The target is the VRR-NUC domain-containing protein from Meiothermus, and the binder is a 78-residue minibinder. Every structure and outcome here is a model's prediction; no experiment has checked any of them.

Target sequence: MKESVLQAKLIARCKRAEANIPDFFWVYSYPAGFTLGYQRDESGRAYSPQAMKAKAMGLKRGLPDIIIDLSKGGYRKGWIELKRPGQRPTRGQLEMHDMLRAKGDWVGVADNLEDAWRMVCEYLGAPLDCWKTTELPEVEGWEGVKG

Starting design: NDDDVDLIIVYPKIRGYKFEIEIEIDKDGRVVGVEVFVSNAEGNLKASEIRRRLLEALKNAKDEKEARKIIEAFRKLR

A model of the two together, with the target as the first chain:
Amino acid sequence: MKESVLQAKLIARCKRAEANIPDFFWVYSYPAGFTLGYQRDESGRAYSPQAMKAKAMGLKRGLPDIIIDLSKGGYRKGWIELKRPGQRPTRGQLEMHDMLRAKGDWVGVADNLEDAWRMVCEYLGAPLDCWKTTELPEVEGWEGVKG
Amino acid sequence: NDDDVDLIIVYPKIRGYKFEIEIEIDKDGRVVGVEVFVSNAEGNLKASEIRRRLLEALKNAKDEKEARKIIEAFRKLR
């Protein structure tokens, strides 16, 4: 499962669970649209104009994909890094994880939906089956992620 | 490889009930996964039956085009 598909499924499950447990409102992500369109500079180094703009606007490189923006269990905030099955965090991501933990944050790494879901539930103190609510948003339309 | 699927999420209203439909499409355009959720005020048999029929129909859809036609047909139910 691609990271973008994993992230979309996790967020959708959190939205369904929100009806039973309002804390799931605080599980979210920064926009994932800061990749693509890279170019090379005079030294041959790749760069992305969109990533440069986002950095100038305050986005931090290496932040985990998912934020759990609540203090729980003595932690200031929770974070989840999402990976494809068998992939590991990059060195830059690992360095960011260390910085976040040093601030009192909890950081998890998951490469599948059920592990990511378990981590969110454990952080929030929520039952694993709380996503089975049927209170869905009053929205019609199409969403999705492409490869 | 099934790990490289696309995801489509649809939020239709069917017979007045809110639905969430998740459809996974592989590289060849085939439907390889379907989940259906419905807003259900506990024990609503009509909503549950629609969900069951919709899930069954979508699991038999061969591609995204057919899945979209099925969803549209369900949106038009009275």

How does the starting design sit? Its first strand runs alongside the target's strand at Trp142 to Val145, with backbone hydrogen bonds from Leu7 to the target's Val145 and from Ile9 to the target's Glu143. On the second strand, Glu20, Glu22 and Glu24 face the target's basic Lys9 and Arg16. Phe37, on the third strand, rests against the target's Arg16 and Trp131. Next to it, the loop residues Ser39 and Asn40 hydrogen-bond with the target's Thr134 and Leu136. Lys13 and Lys18 pair with the target's Glu138, and Asp4 with its Arg84. This design is the first reference; each mutant is compared with the reference of its moment.

## Mutant 1: I9K and S39N

Is binding to the target worse or better with I9K and S39N together?

Result: Much worse, by prediction. The reference stays. Ile9 sits mid-strand, its backbone bonded to the target's Glu143; Ser39 bonds to Thr134 and Leu136 of the target. For the mutant, the model settles on no reliable pose, so no new contacts can be read. Swapping a greasy side chain for a charged one may be harmful here, but the pair leaves the blame unassigned.

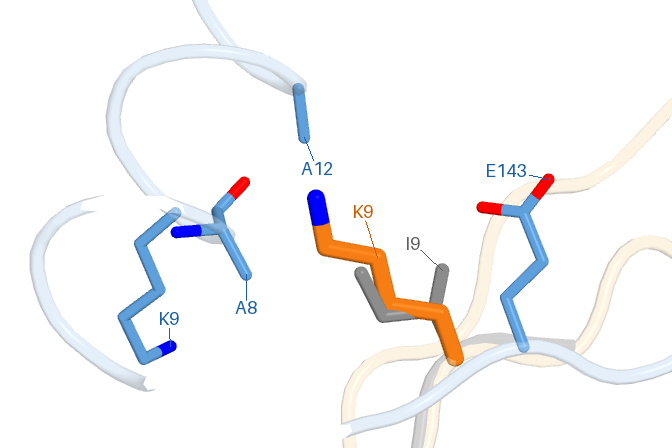
I9K, in orange over the old side chain in gray, laid onto the earlier design's pose, with the target's Lys9, Glu143 and neighbors in blue. Dashes in these pictures mark polar contacts in a single prediction; the discussion ignores those that don't recur across predictions.

## Mutant 2: P12L and S39N

True or false: relative to the reference, P12L with S39N would favor binding to the target.

Result: False; predicted binding is about the same, and neither replacement is kept. Pro12, in a loop, has no steady contact with the target, and Leu12 only grazes the target's Glu140. Asn39 keeps a side-chain hydrogen bond to the backbone of the target's Leu136 and adds one to Glu135, but Ser39's backbone pairing with Thr134 is gone. Perhaps these gains and losses cancel.

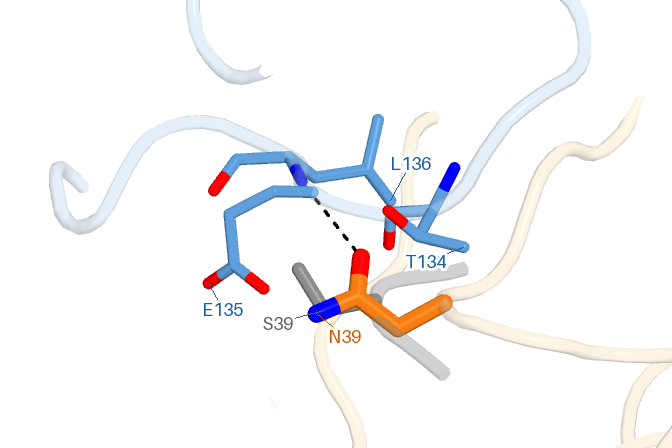
S39N beside the target's Thr134, Glu135 and Leu136.

## Mutant 3: S39V

Would the S39V variant hurt the binder's grip on the target?

Result: Yes, it is predicted to weaken binding greatly. The reference is unchanged. Ser39's side chain hydrogen-bonds to the backbone of the target's Leu136. Valine is close in size but has no polar group to make that bond, a likely reason for the drop. The modelled pose is too uncertain to show what replaces it.

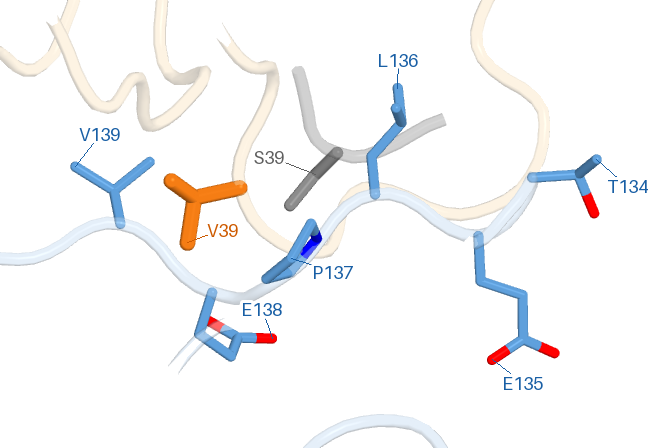
S39V near the target's loop from Thr134 to Val139.

## Mutant 4: E20K and R75Q

After E20K and R75Q, does the binder bind the target more or less avidly?

Result: Much less avidly, the model suggests, so both are dropped. Glu20 forms a salt bridge with the target's Arg16 and lies against its Leu136. Arg75, in the second helix, has no steady contact. Lysine would set positive charge against positive Arg16, which probably matters, though the two replacements are not separated and no dependable pose emerges.

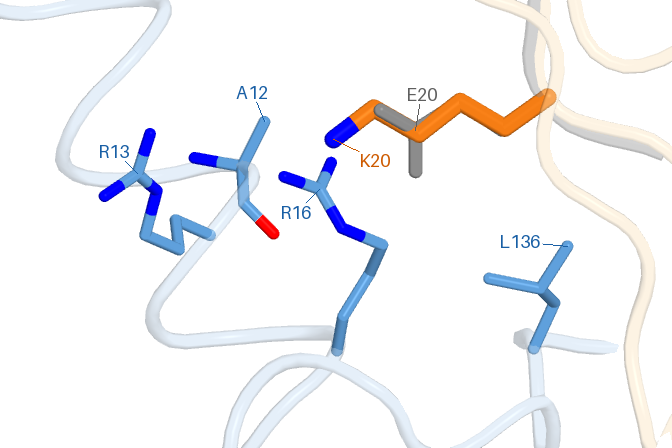
E20K laid onto the earlier design's pose, with the target's Arg16, Leu136 and neighbors.

## Mutant 5: V5T

Is binding to the target worse or better with V5T?

Result: Better, by prediction, and Thr5 joins the reference. Val5 of the binder, in the loop before the first strand, makes only a marginal contact with the target's own Val5. Thr5 makes a hydrogen bond through its backbone to the target's Lys2, while the binder's Glu24 loses its salt bridge with Lys9. Threonine's polarity may suit this edge, but the new bond is not made by its side chain, so the contacts explain the gain only in part.

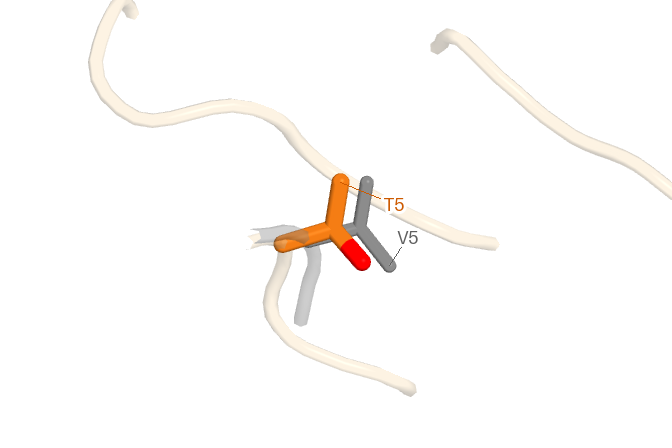
V5T on the binder, with no target residue close enough to be drawn.

## Mutant 6: L7A

True or false: relative to the reference, L7A would favor binding to the target.

Result: False; it is predicted to disfavor binding strongly, and Leu7 stays. Leu7 lies on the first strand, its side chain against the target's Val5 and Lys9, its backbone bonded to Val145. Alanine is much smaller and would likely leave that greasy contact unfilled. The model finds no trustworthy pose for the mutant.

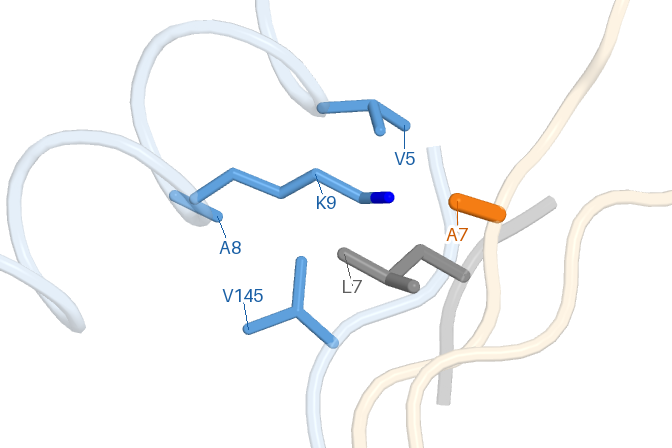
L7A with the target's Val5, Ala8, Lys9 and Val145.

## Mutant 7: D4E and S39N

Would the variant with D4E and S39N hurt the binder's grip on the target?

Result: Yes, and by a wide margin in the prediction; neither is kept. Asp4 touches the target's Lys2 and forms a salt bridge with Arg84. Glu4 keeps the salt bridge but loses the Lys2 contact, and Thr5's backbone bond to Lys2 goes too. Asn39 keeps its bond to Leu136 and adds contact with Thr134. Glutamate's extra length may upset this end of the binder, but the pair hides which replacement costs more.

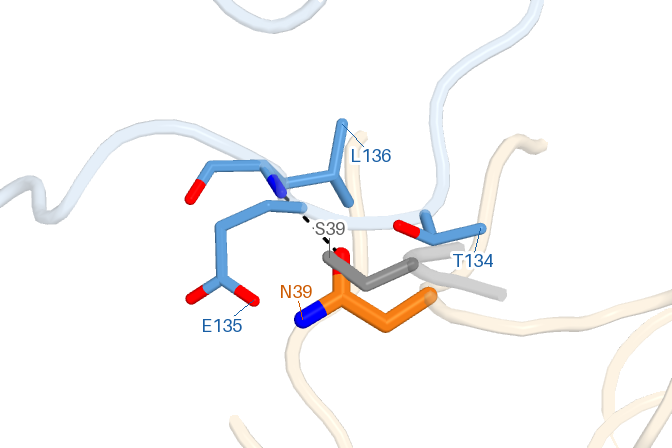
S39N with the target's Thr134, Glu135 and Leu136.

## Mutant 8: L7I

After L7I, does the binder bind the target more or less avidly?

Result: Less avidly, it is predicted, so Leu7 remains. Ile7 still touches the target's Val5 and Lys9, but its backbone now pairs with Gly147 instead of Val145, and Ile9 pairs with Val145. Asp6 loses its contacts with Lys146 and Gly147. Isoleucine is as greasy as leucine but branches differently, which may be enough to disturb the strand pairing.

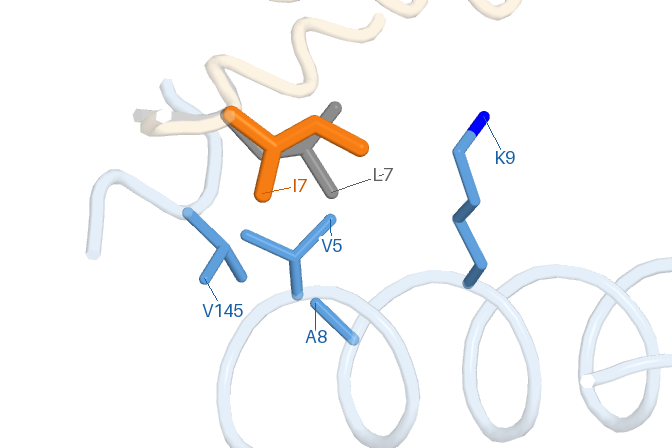
L7I with the target's Val5, Ala8, Lys9 and Val145.

## Mutant 9: Y11E and E24G

Is binding to the target worse or better with Y11E and E24G?

Result: Much worse, by prediction; the reference stands. Tyr11, in a loop, lies against the target's Val139 and Glu143, and Glu24 against its Lys9. Glu11 would bring negative charge near Glu143, and Gly24 has no side chain to meet Lys9. Either loss could contribute; with no reliable pose, the model cannot apportion them.

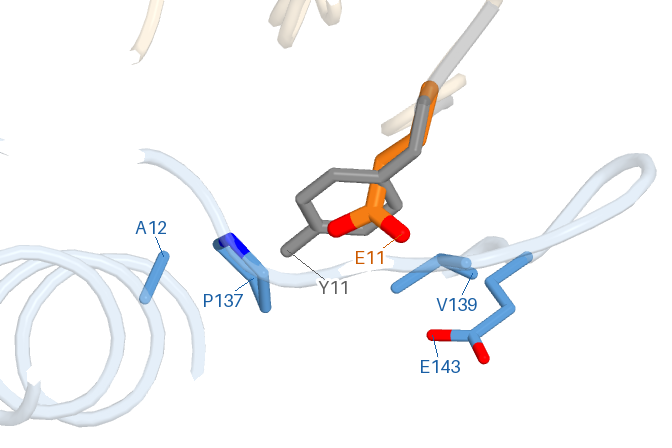
Y11E laid onto the earlier design's pose, with the target's Val139, Glu143 and neighbors.

## Mutant 10: E20V

True or false: relative to the reference, E20V would favor binding to the target.

Result: False; the model expects much weaker binding, and Glu20 is retained. Val20 still touches the target's Leu136 but loses the salt bridge with Arg16. Glu35 also loses its salt bridge with Lys9. Tyr11 gains contacts with Glu140, Gly141 and Glu143, yet these do not compensate. The missing negative charge is the likeliest reason.

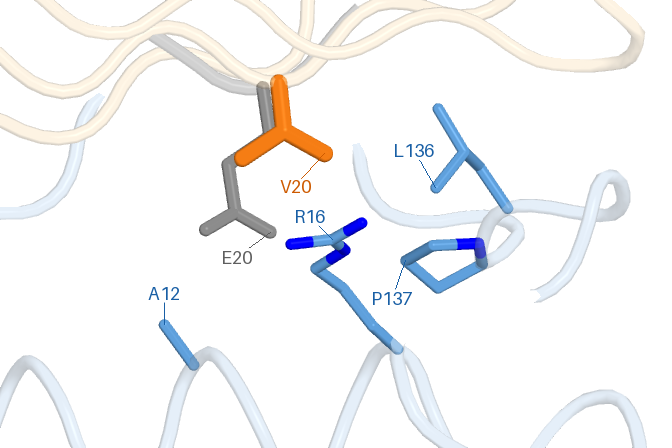
E20V with the target's Ala12, Arg16, Leu136 and Pro137.

## Mutant 11: E20R

Would the E20R variant hurt the binder's grip on the target?

Result: Yes, the prediction is much weaker binding, and the reference is unchanged. Glu20 pairs with the target's Arg16; arginine in its place would face a like charge, and repulsion is a fair inference. No pose is dependable enough to show where Arg20 goes.

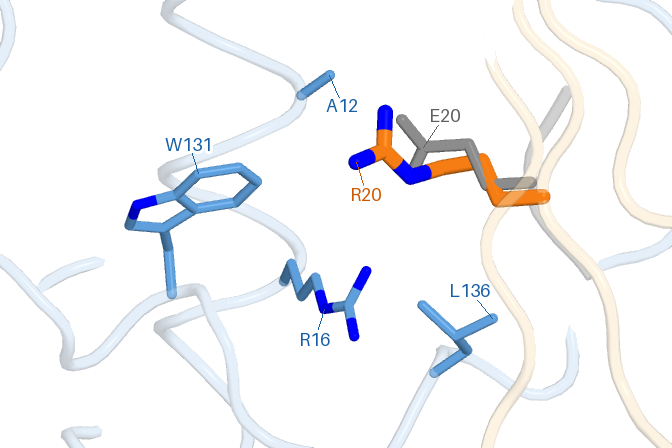
E20R with the target's Ala12, Arg16, Trp131 and Leu136.

## Mutant 12: F37W

After F37W, does the binder bind the target more or less avidly?

Result: Less avidly, by prediction; Phe37 stays for now. Both side chains touch the same target residues, Arg16 and Trp131, so the contact list does not explain the drop. Tryptophan's greater bulk may simply fit less well.

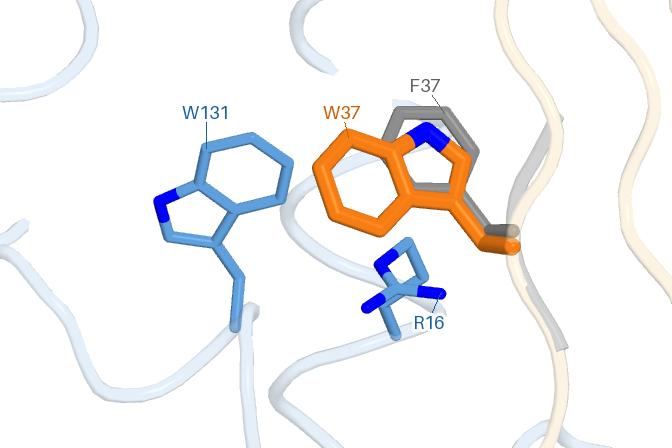
F37W with the target's Arg16 and Trp131.

## Mutant 13: R15L

Is binding to the target worse or better with R15L?

Result: Better, by prediction, and Leu15 joins the reference. Residue 15 sits in a loop and has no steady target contact before or after. Elsewhere, Ile9 gains contact with the target's Glu143 and Ile71 loses Trp142. These small shifts do not really explain the gain; any benefit is probably indirect.

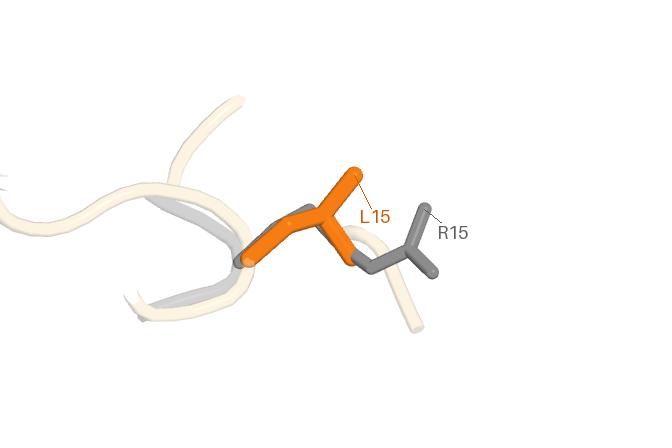
R15L on the binder, with no target residue close enough to be drawn.

## Mutant 14: K46P

True or false: relative to the reference, K46P would favor binding to the target.

Result: False; it is predicted to disfavor binding, and Lys46 stays. This residue is in the first helix, away from the target in both versions. Proline often disrupts helices, so the harm may come through the binder's own fold. Ile8 loses contact with the target's Lys146, and Ile9 with Glu143.

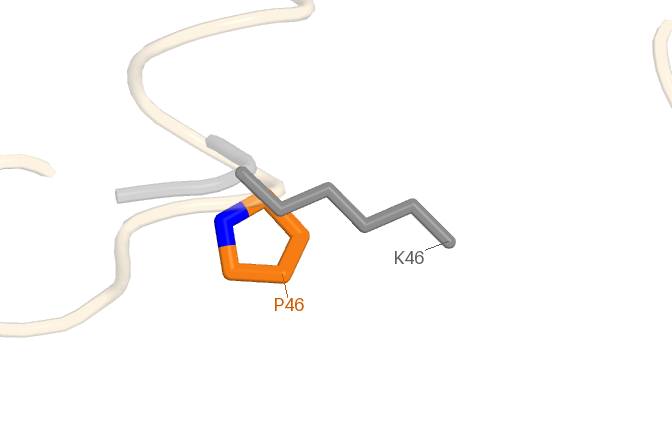
K46P on the binder, with no target residue close enough to be drawn.

## Mutant 15: E22Q and F37Y

Would the variant with E22Q and F37Y hurt the binder's grip on the target?

Result: No, it is predicted to improve it, and both replacements join the reference. Glu22 forms salt bridges with the target's Lys9 and Arg16; Gln22 keeps only a hydrogen bond to Lys9. Tyr37 stays against Arg16 and Trp131, as Phe37 was. Tyrosine keeps the aromatic ring and adds a polar group, which may help, but the two replacements share the credit.

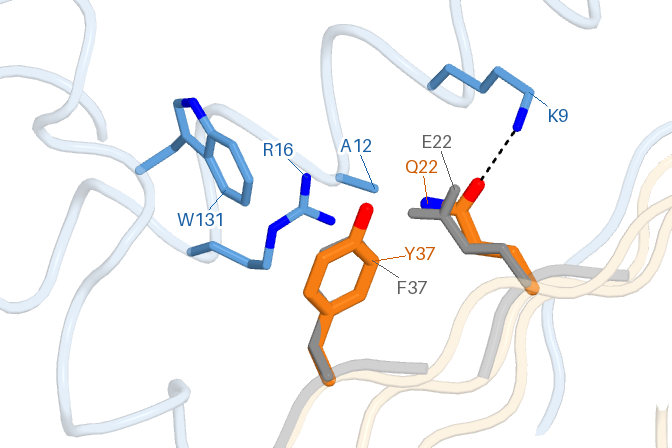
E22Q and F37Y with the target's Lys9, Ala12, Arg16 and Trp131.

## Mutant 16: E20N and E35D

After E20N and E35D, does the binder bind the target more or less avidly?

Result: Much less avidly, the model predicts, and both are dropped. Glu20 pairs with the target's Arg16 and Glu35 with its Lys9. Asparagine has no charge to offer Arg16, and aspartate is shorter than glutamate. The loss of charge at position 20 is a likely contributor, but this pair cannot isolate it, and the pose is unreliable.

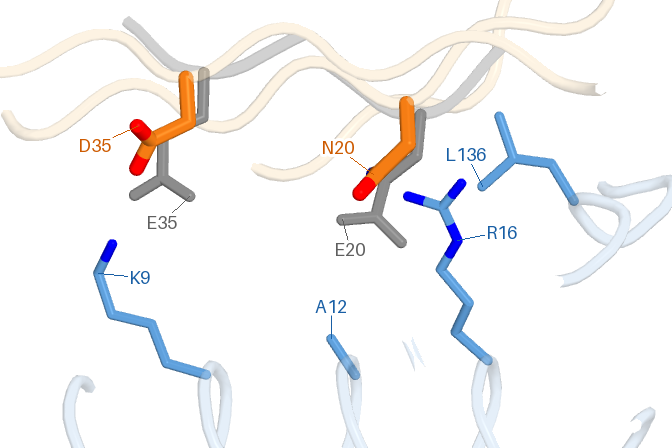
E20N and E35D with the target's Lys9, Ala12, Arg16 and Leu136.

## Mutant 17: Y37F and S39N

Is binding to the target worse or better with Y37F and S39N?

Result: Worse, by prediction, so Tyr37 and Ser39 stay. Phe37 still touches the target's Arg16 and Trp131. Asn39 gains a hydrogen bond to Glu135 but loses the one to Leu136's backbone. Ile8 and Val10 also lose Trp142, and Tyr11 loses Glu140. Losing tyrosine's polar group may matter, though the blame is shared.

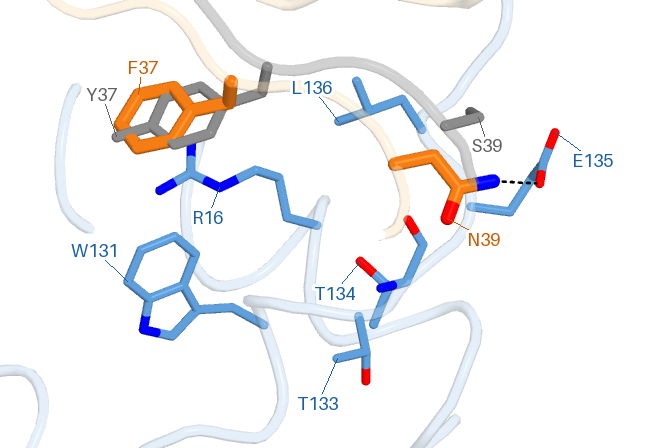
Y37F and S39N with the target's Arg16, Trp131 and the loop from Thr133 to Leu136.

## Mutant 18: E24D

True or false: relative to the reference, E24D would favor binding to the target.

Result: False; it is predicted to disfavor binding strongly, and Glu24 stays. Asp24 keeps the salt bridge with the target's Lys9 but loses the broader contact along that side chain. Asp4 also loses Lys2, and Tyr11 loses Glu140. Aspartate carries the same charge on a shorter side chain, so reach is the probable difficulty.

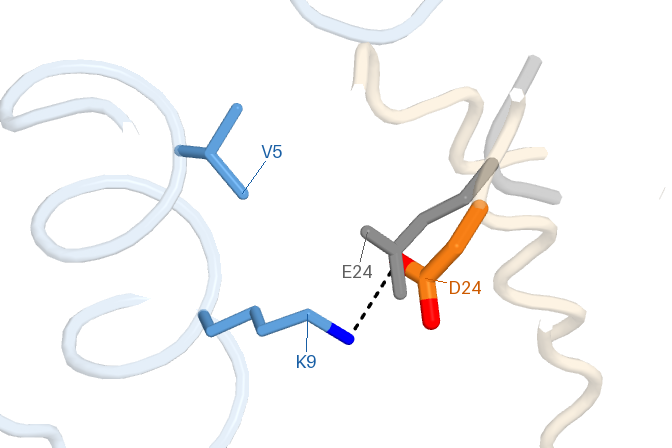
E24D with the target's Val5 and Lys9.

## What this target wants from a binder

The best design overall is the reference carrying V5T, R15L, E22Q and F37Y, predicted to bind much better than the starting design.

Final design: NDDDTDLIIVYPKILGYKFEIQIEIDKDGRVVGVEVYVSNAEGNLKASEIRRRLLEALKNAKDEKEARKIIEAFRKLR

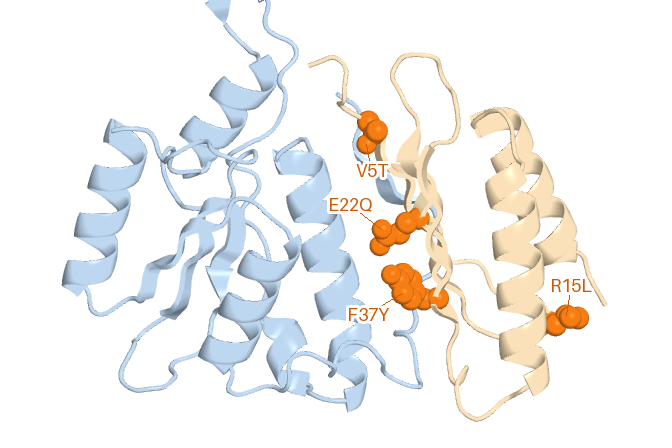
The whole final complex, target in pale blue and binder in pale orange, with the side chains that differ from the start as orange spheres.

What do the predictions favor? First, acids facing the target's basic helix. Position 20 wants glutamate, opposite Arg16: valine and arginine each fail alone, and lysine and asparagine fail in pairs. Position 24 wants glutamate's full length to meet Lys9, since aspartate falls well short. Position 22 is more tolerant, as glutamine is accepted there alongside F37Y.

Second, a well-fitted first strand. Position 7 wants leucine against the target's Val5 and Lys9; alanine is much worse and isoleucine worse. Lysine at position 9 and glutamate at position 11 look unwise, though each was tried only with a partner.

Third, an aromatic side chain at position 37, against Arg16 and Trp131. Tyrosine appears in the best design, and tryptophan looks too bulky; the evidence for tyrosine over phenylalanine comes only from paired replacements.

Fourth, a small polar residue at position 39, by the target's Leu136. Serine serves well and valine does badly. Asparagine never helps in any pairing, but it was never tried alone.

Finally, positions away from the target still count. Leucine at 15 is favored and proline in the helix at 46 is not, for reasons the contacts leave largely open.